# Designing a minibinder against 6-carboxytetrahydropterin synthase

The target was 6-carboxytetrahydropterin synthase from Dactylosporangium darangshiense.

Target sequence: MTRSFSIDEEGDMTSTYMIGKSFGFSAAHRLPGLPKGHKCRRRHGHNFTAQVVLGADQLVPPGFVADFGDLDRFRRYLNRRLDHRDLNTVLDEPPTCENLARHLAAWFLEHMPAHLSDALVRITVSESDSSWAAYHVPGRRA

Starting minibinder sequence: MEALRRFARRYTGNRYLAEYVERSIRREAEEEGLEISDMDESQLEALFKVHLDEALRRMGFSEEQIEALRNQ

Folding the sequences together gives this model.
């Protein structure tokens, strides 16, 4: 066992503690599947925020779910692949906030160290201060 | 509008590059039937960053060189 967790009646992992960290990047996208005349059908820019939420039932010394500094690899990925980019050239799917959240979660699970990838609960992506979309990792309901 | 000039000063010190990027944005907007004056300023700023890096790639700059220019 790499870390402690609880399991609810549906078999989902649950967590007593959670932490979150947000990362910003600027990018453009278009959503060509929208109706003719819809403004988002055309390429436009956003200052996106991606939030990583990690969970655990037990803390590691000195009392952390994880050290926020351990997320630097994720920040570097965002800077290298998303920041200042046209997301339609990066993702294989329409780059909605939902699909972007799923893409980032998949990358996190595959490329981050096990103590972080095992703790990932969700990724939230926002393109404005008033809206967000989240991808919850299956089986990890915090 | 004057927002593009503010972005140009913030993200590049090269006047000719700034003018090229502004024309690139205006051309794209015209092709889509949009008015730049009706765009949200923060969205336009993000779009400016994308157009700037696209212009630098067209000029033959590598991703490493572009990243270095951002961090000057």

All structures and binding effects described here were predicted by computer, and none was measured.

## The binder face opposite target R42 and R43

The first step introduced E28→N, E32→D and V50→I, and the variant's predicted affinity declined sharply. In the starting design, binder E28 formed a salt bridge with target R43, E32 lay against target R42, and V50 nestled among target A27, A28, H84 and R85. Asparagine removed a charge, aspartate shortened a side chain, and isoleucine added bulk in a possibly tight site. The variant could not be placed reliably on the target, and the starting design remained the parent, the best design so far.

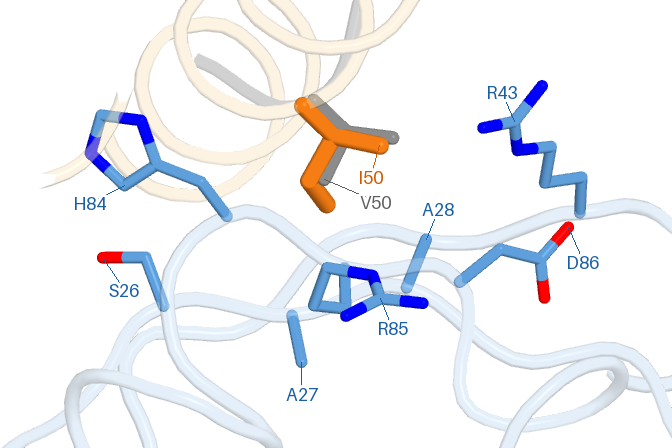
V50→I beside target A27, A28, H84 and R85, with the old side chain in gray, the new one in orange and target residues in blue. Each close-up shows one of several predicted models, with close polar atoms joined by dashes; the text follows the consensus of the predictions, so the two can differ.

Relative to the parent, A18→G with L34→A strengthened the predicted association. Binder position 18, in helix 2, made no lasting target contact with either residue, and loop position 34 rested on target R42 both before and after. The contacts did not explain the gain, although a large side chain appeared unnecessary at 34. Both edits were carried forward.

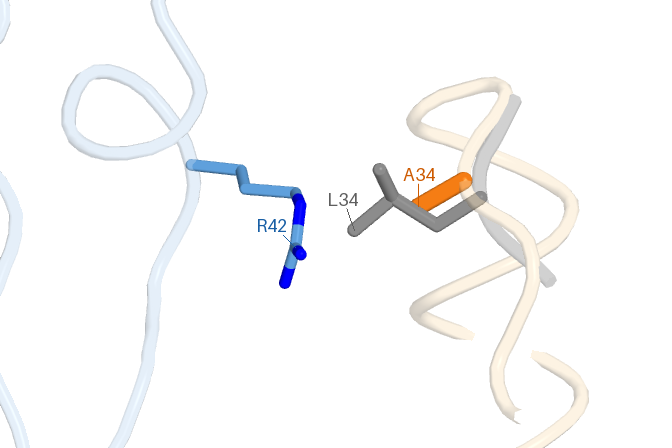
L34→A next to target R42.

The next pair, H51→Q and E54→K, was expected to weaken binding greatly. Both positions in binder helix 3 had engaged target R43, H51 through a hydrogen bond and E54 through a salt bridge. Lysine might have relieved the repulsion between E54 and target D86, but it would also have faced the arginine with a positive charge. No dependable complex emerged, and the parent was kept.

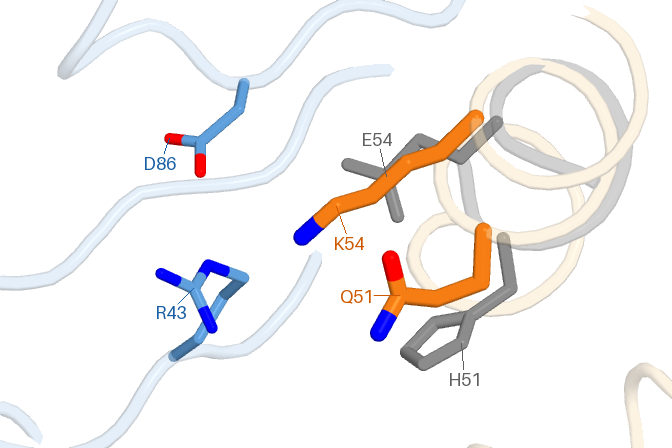
E54→K and H51→Q near target R43 and D86.

For the variant carrying E28→R, Q43→E and E63→I, modelled affinity fell steeply. Binder Q43 had lain against target G45 and H46, while E28 and E63 had paired with target R43 and R85, respectively. Reversing one acid's charge and removing the other's plausibly explained why the binding mode became uncertain. The effect of Q43→E could not be separated, and the variant was discarded.

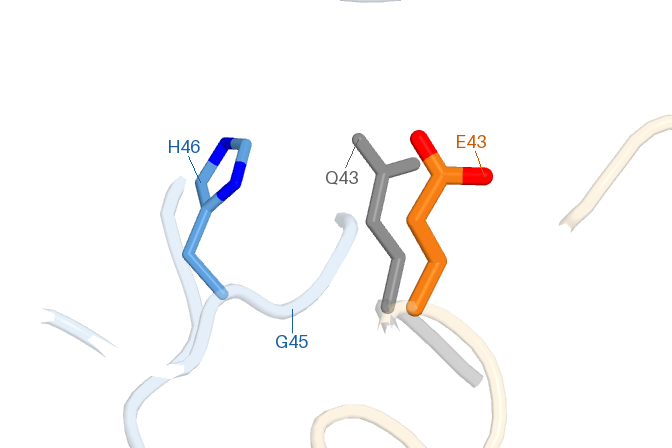
Q43→E beside target G45 and H46, with the variant laid onto the parent's pose.

Together, E32→Q and D38→R weakened the computed association. In this parent, binder E32 reached target R30 through a salt bridge as well as resting on R42. Glutamine kept the packing and formed a hydrogen bond to the backbone of target R43, but lost the ion pair. Loop position 38 had no stable target contact in either form. Both edits made the binder more positive near an arginine-rich surface, which may have been the cost, and neither was retained.

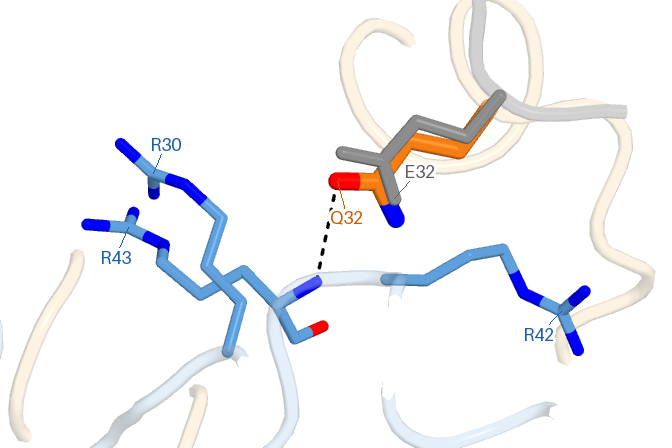
E32→Q among target R30, R42 and R43.

## Helix 3 and the target loop around H84

With D38→W and V50→T, the predicted affinity was far lower than the parent's. Binder D38 had no lasting hold on the target, whereas V50 sat at the centre of the interface. Threonine resembles valine in shape but would have set a hydroxyl against the methyl groups of target A27 and A28. That mismatch, or an indirect effect of the tryptophan, may have left the complex poorly defined. The parent stood.

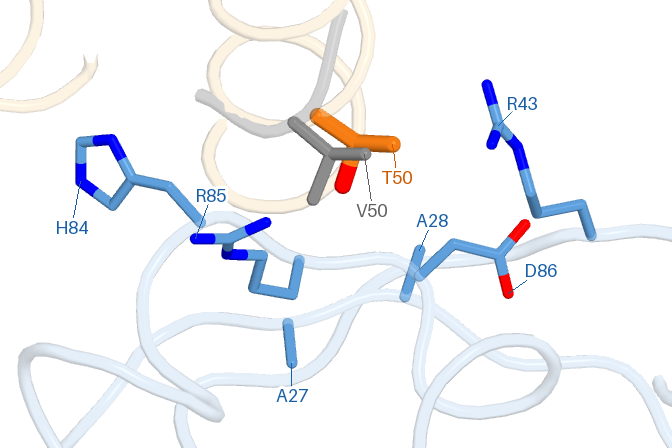
V50→T near target A27, A28, H84 and R85, with the variant superimposed on the parent's pose.

The combination of V50→D, D53→L and E54→F was expected to impair binding severely. It put a charge where the binder's valine had packed, and hydrophobic groups where D53 had hydrogen-bonded to target H84 and E54 had paired with target R43. This inverted the polarity pattern of helix 3, a likely reason that no credible pose was found. The edits were dropped.

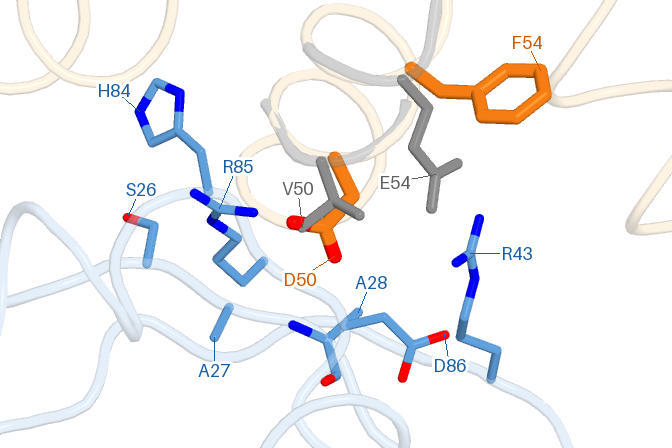
V50→D and E54→F near target A27, A28, R43 and H84, overlaid on the parent's pose.

For the L52→M, L56→A and R70→K variant, predicted affinity improved. Binder M52 just grazed target H84, and position 56 stayed out of steady contact. The larger change was in helix 4, where R70 had packed against and hydrogen-bonded to target H84. K70 still lay on H84, but also packed on target D83, formed a salt bridge with it and donated a hydrogen bond to the backbone of target N79. The lysine was thus the likeliest contributor, though it was not tested alone. This variant became the parent.

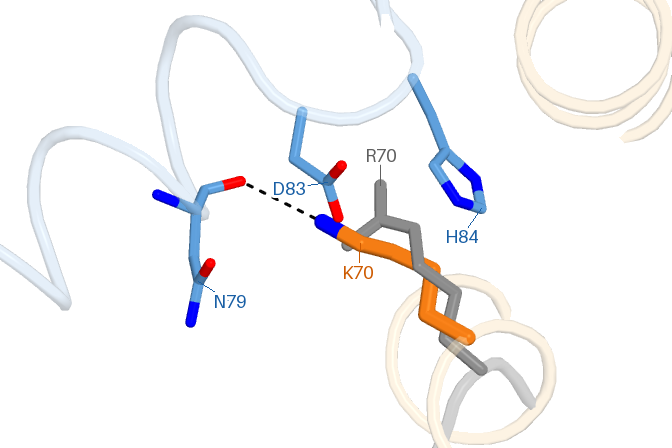
R70→K beside target N79, D83 and H84.

Relative to this parent, A46→I, M52→E and E54→S weakened the modelled association. Binder I46 extended the alanine's packing on target G45 and H46 to S26 and A27, but E52 no longer brushed target H84, and S54 gave up the salt bridge to target R43. Elsewhere, binder D53 gained a salt bridge to target R85, while K49 lost its hydrogen bond to target S26 and A34 left target R42. The added contacts apparently did not repay the losses, so the parent was retained.

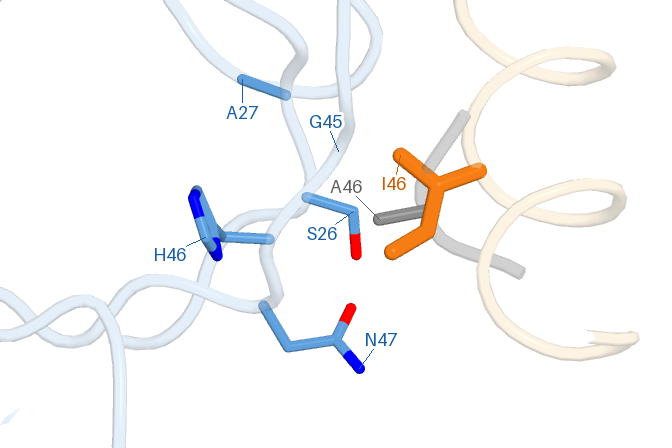
A46→I against target S26, A27, G45 and H46.

The K49→R and D53→P variant had a much lower computed affinity. Binder K49 had hydrogen-bonded to target S26, and both residues had rested on target H84. Arginine preserved the charge with a bulkier end group, while proline, lacking a backbone amide hydrogen, could have distorted helix 3. The model found no settled pose, and neither edit was kept.

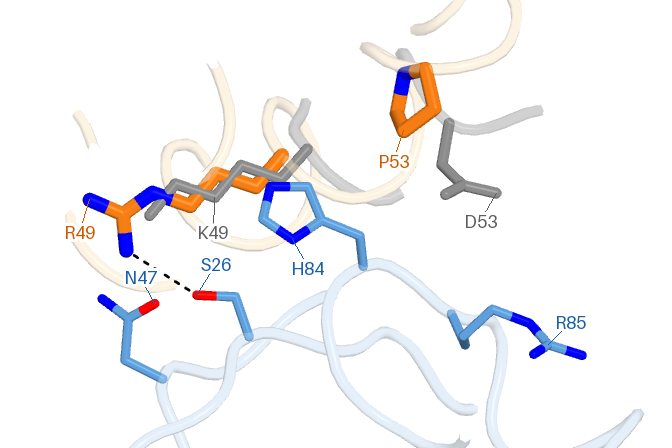
K49→R and D53→P near target S26, H84 and R85.

## The target strand from H44 to N47

A46→P with L47→Q was expected to weaken binding substantially. Binder A46 had sat against target G45 and H46, and L47 had lightly touched target A28, R43 and G45. A proline within the helix and a polar replacement for leucine could each have disturbed this close approach. The complex could not be modelled with confidence, and the parent was unchanged.

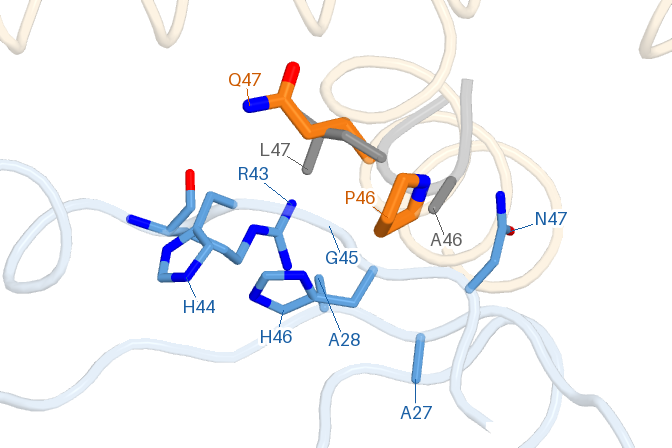
A46→P and L47→Q near target A28, R43, G45 and H46, laid onto the parent's pose.

For the E22→I and Q43→E variant, modelled affinity rose. Binder position 22 had no persistent target contact, and E43 lay on target G45 and H46 as the glutamine had. The gains appeared elsewhere: binder L47 packed on target H44, V50 reached target D86, and D53 formed a salt bridge with target R85. A subtle reseating of helix 3 may have been responsible. Both edits passed into the new parent, which suggested that the earlier loss involving Q43→E had come from its companion edits.

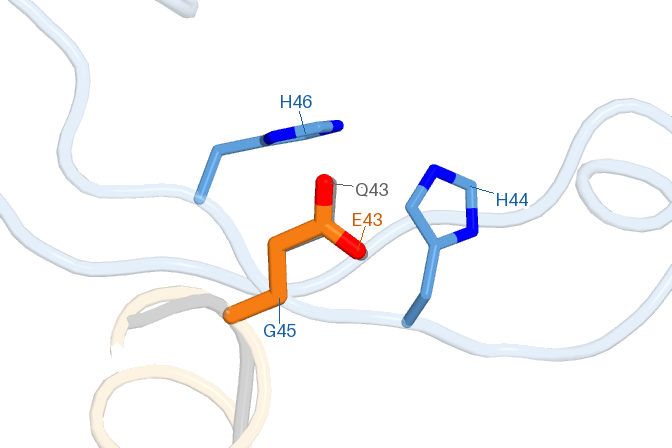
Q43→E beside target H44, G45 and H46.

Introducing E32→A, S42→N and M52→L weakened the predicted association. Binder A32 still rested on target R42, and N42 skimmed target N47 as the serine had. L52 lost the faint contact with target H84, and binder K70 lost a hydrogen bond to target N79. These small changes, along with one fewer acid near the target's arginines, may have added up. The variant was set aside.

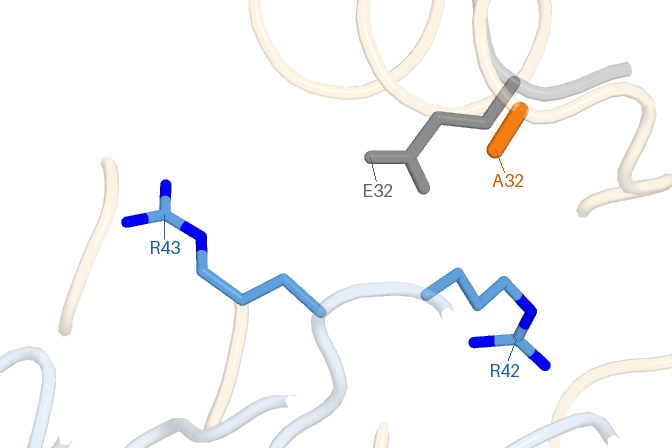
E32→A near target R42 and R43.

## Helix 4 and the charged contacts

With T12→S and K70→R, the computed affinity was lower than the parent's. Binder position 12, in helix 1, had no steady contact either way. R70 kept the packing on target H84 but lost the lysine's bonds to target N79 and D83, and brought its charge close to target R85. Binder E67 also lost a hydrogen bond to N79, and V50 withdrew from target D86. This mirrored the earlier R70→K step and suggested that the compact lysine tip suited the site better. The parent was kept.

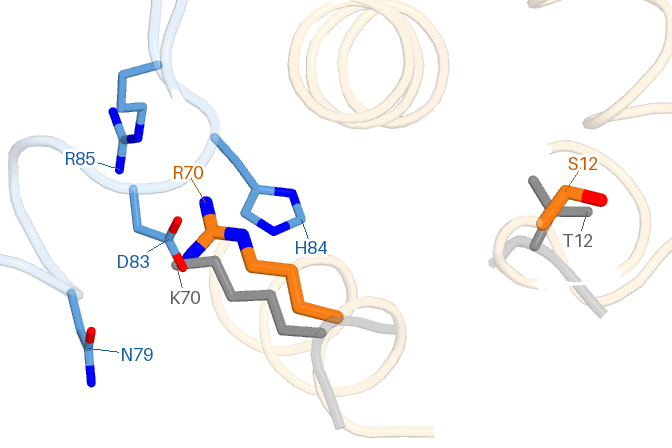
K70→R, with T12→S, and target N79, D83, H84 and R85.

E28→I, L47→R and K70→R were expected to reduce binding drastically. The edits removed the binder acid paired with target R43, put a positive charge where leucine had packed on target H44, and again replaced the lysine bound to target N79 and D83. With no trustworthy pose, their shares could not be distinguished, and none was carried forward.

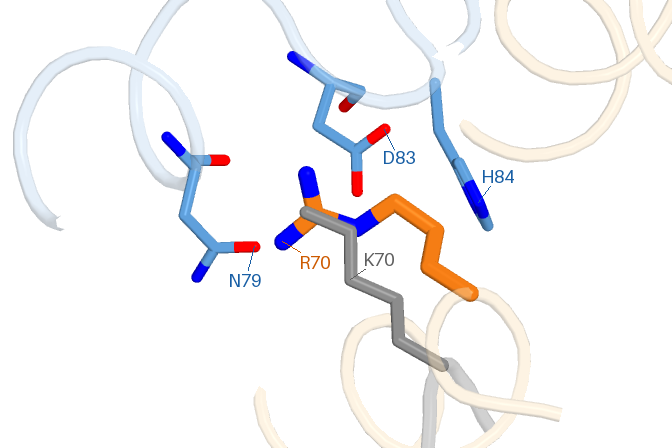
K70→R near target N79, D83 and H84, with the variant placed on the parent's pose.

For the E54→R and R57→A variant, predicted affinity dropped sharply. Alanine would have removed the repulsion between binder R57 and target R85, but arginine at 54 replaced the salt bridge to target R43 with a like charge. As with E54→K, the binding mode became unresolved, consistent with R43 favoring an acid here. The parent remained.

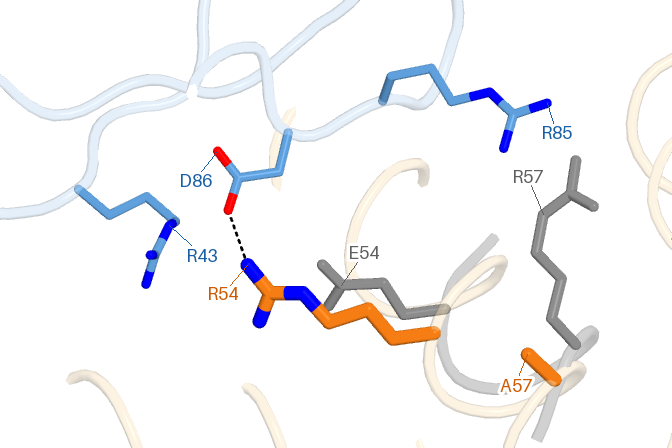
E54→R and R57→A near target R43, R85 and D86.

Relative to the parent, D53→K with K70→D greatly weakened the modelled association. Both binder positions still packed on target H84, but K53 now faced target R85 with a like charge, and D70 made none of the lysine's bonds to target N79 and D83. The contacts of binder V50 with target D86 and of E67 with N79 also vanished. The swap preserved net charge, so the placement of charge appeared to matter. It was not adopted.

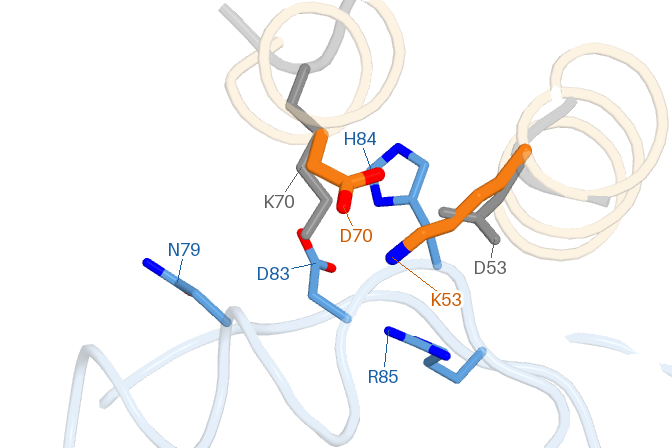
K70→D and D53→K around target N79, D83, H84 and R85.

The A46→R and E54→L variant had a far lower predicted affinity. A long, charged side chain replaced the binder alanine lying against target G45 and H46, and leucine could not form the glutamate's salt bridge to target R43. Crowding, lost charge pairing or both may have prevented a reliable pose, and the parent was retained.

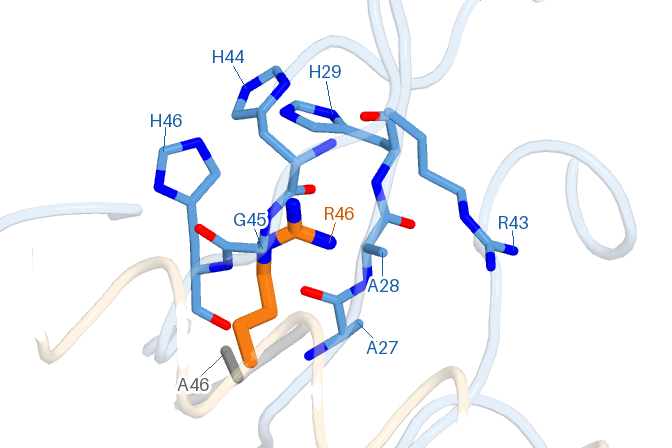
A46→R near target H44, G45 and H46, superimposed on the parent's pose.

E28→M with E32→N was expected to weaken binding considerably. Binder M28 only grazed target R43, where glutamate had formed a salt bridge, while N32 still lay on target R42. Binder E43 gained a salt bridge to R42 and shifted from target H46 to H44, and L47 packed on R43. However, A34 left R42 and K70 lost a hydrogen bond to target N79. The rearrangement apparently could not make up for losing the helix 2 acids, and the edits were discarded.

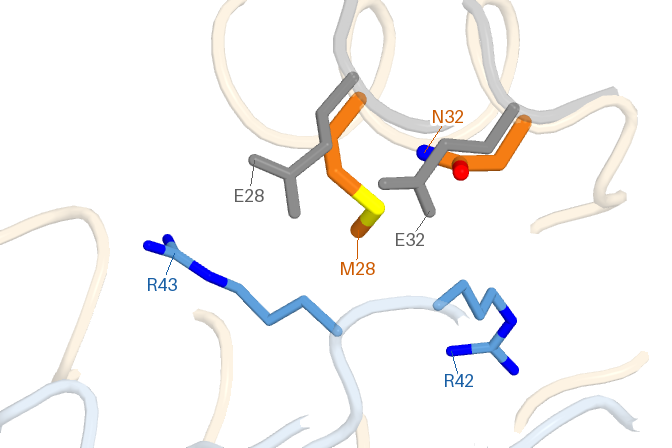
E32→N and E28→M beside target R42 and R43.

## The interface as a whole

The best design carried A18→G, E22→I, L34→A, Q43→E, L52→M, L56→A and R70→K. Its interface was modelled with confidence, and its predicted binding was far better than that of the starting design.

Final sequence: MEALRRFARRYTGNRYLGEYVIRSIRREAEEEGAEISDMDESELEALFKVHMDEAARRMGFSEEQIEALKNQ

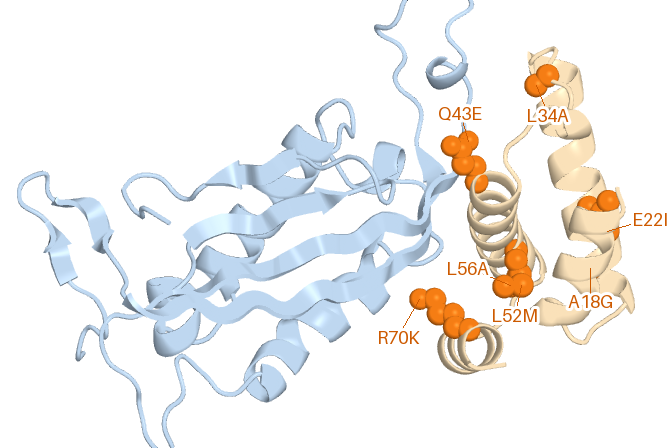
The final complex, with the target in pale blue, the binder in pale orange and the side chains that differ from the start as orange spheres.

Because every step combined edits, the preferences at single positions remained inferences. The predictions favored a binder that met target R43 with acids at 28 and 54 and a hydrogen bond from H51, and met target R85 with an acid at 53. They favored lysine at 70, reaching target N79 and D83, with E67 also bonding to N79 and K49 to target S26. Between these polar anchors, they favored compact nonpolar packing: valine at 50 against target A27, A28 and the H84 loop, alanine at 46 against target G45 and H46, and leucine at 47 against target H44. At the margins, glutamate at 32 and 43 and alanine at 34 were accommodated.

The predictions disfavored variants that removed or reversed the acids facing the target's arginines, put proline in helix 3, enlarged position 46, made position 50 bulkier or polar, or replaced the lysine at 70 with arginine or aspartate.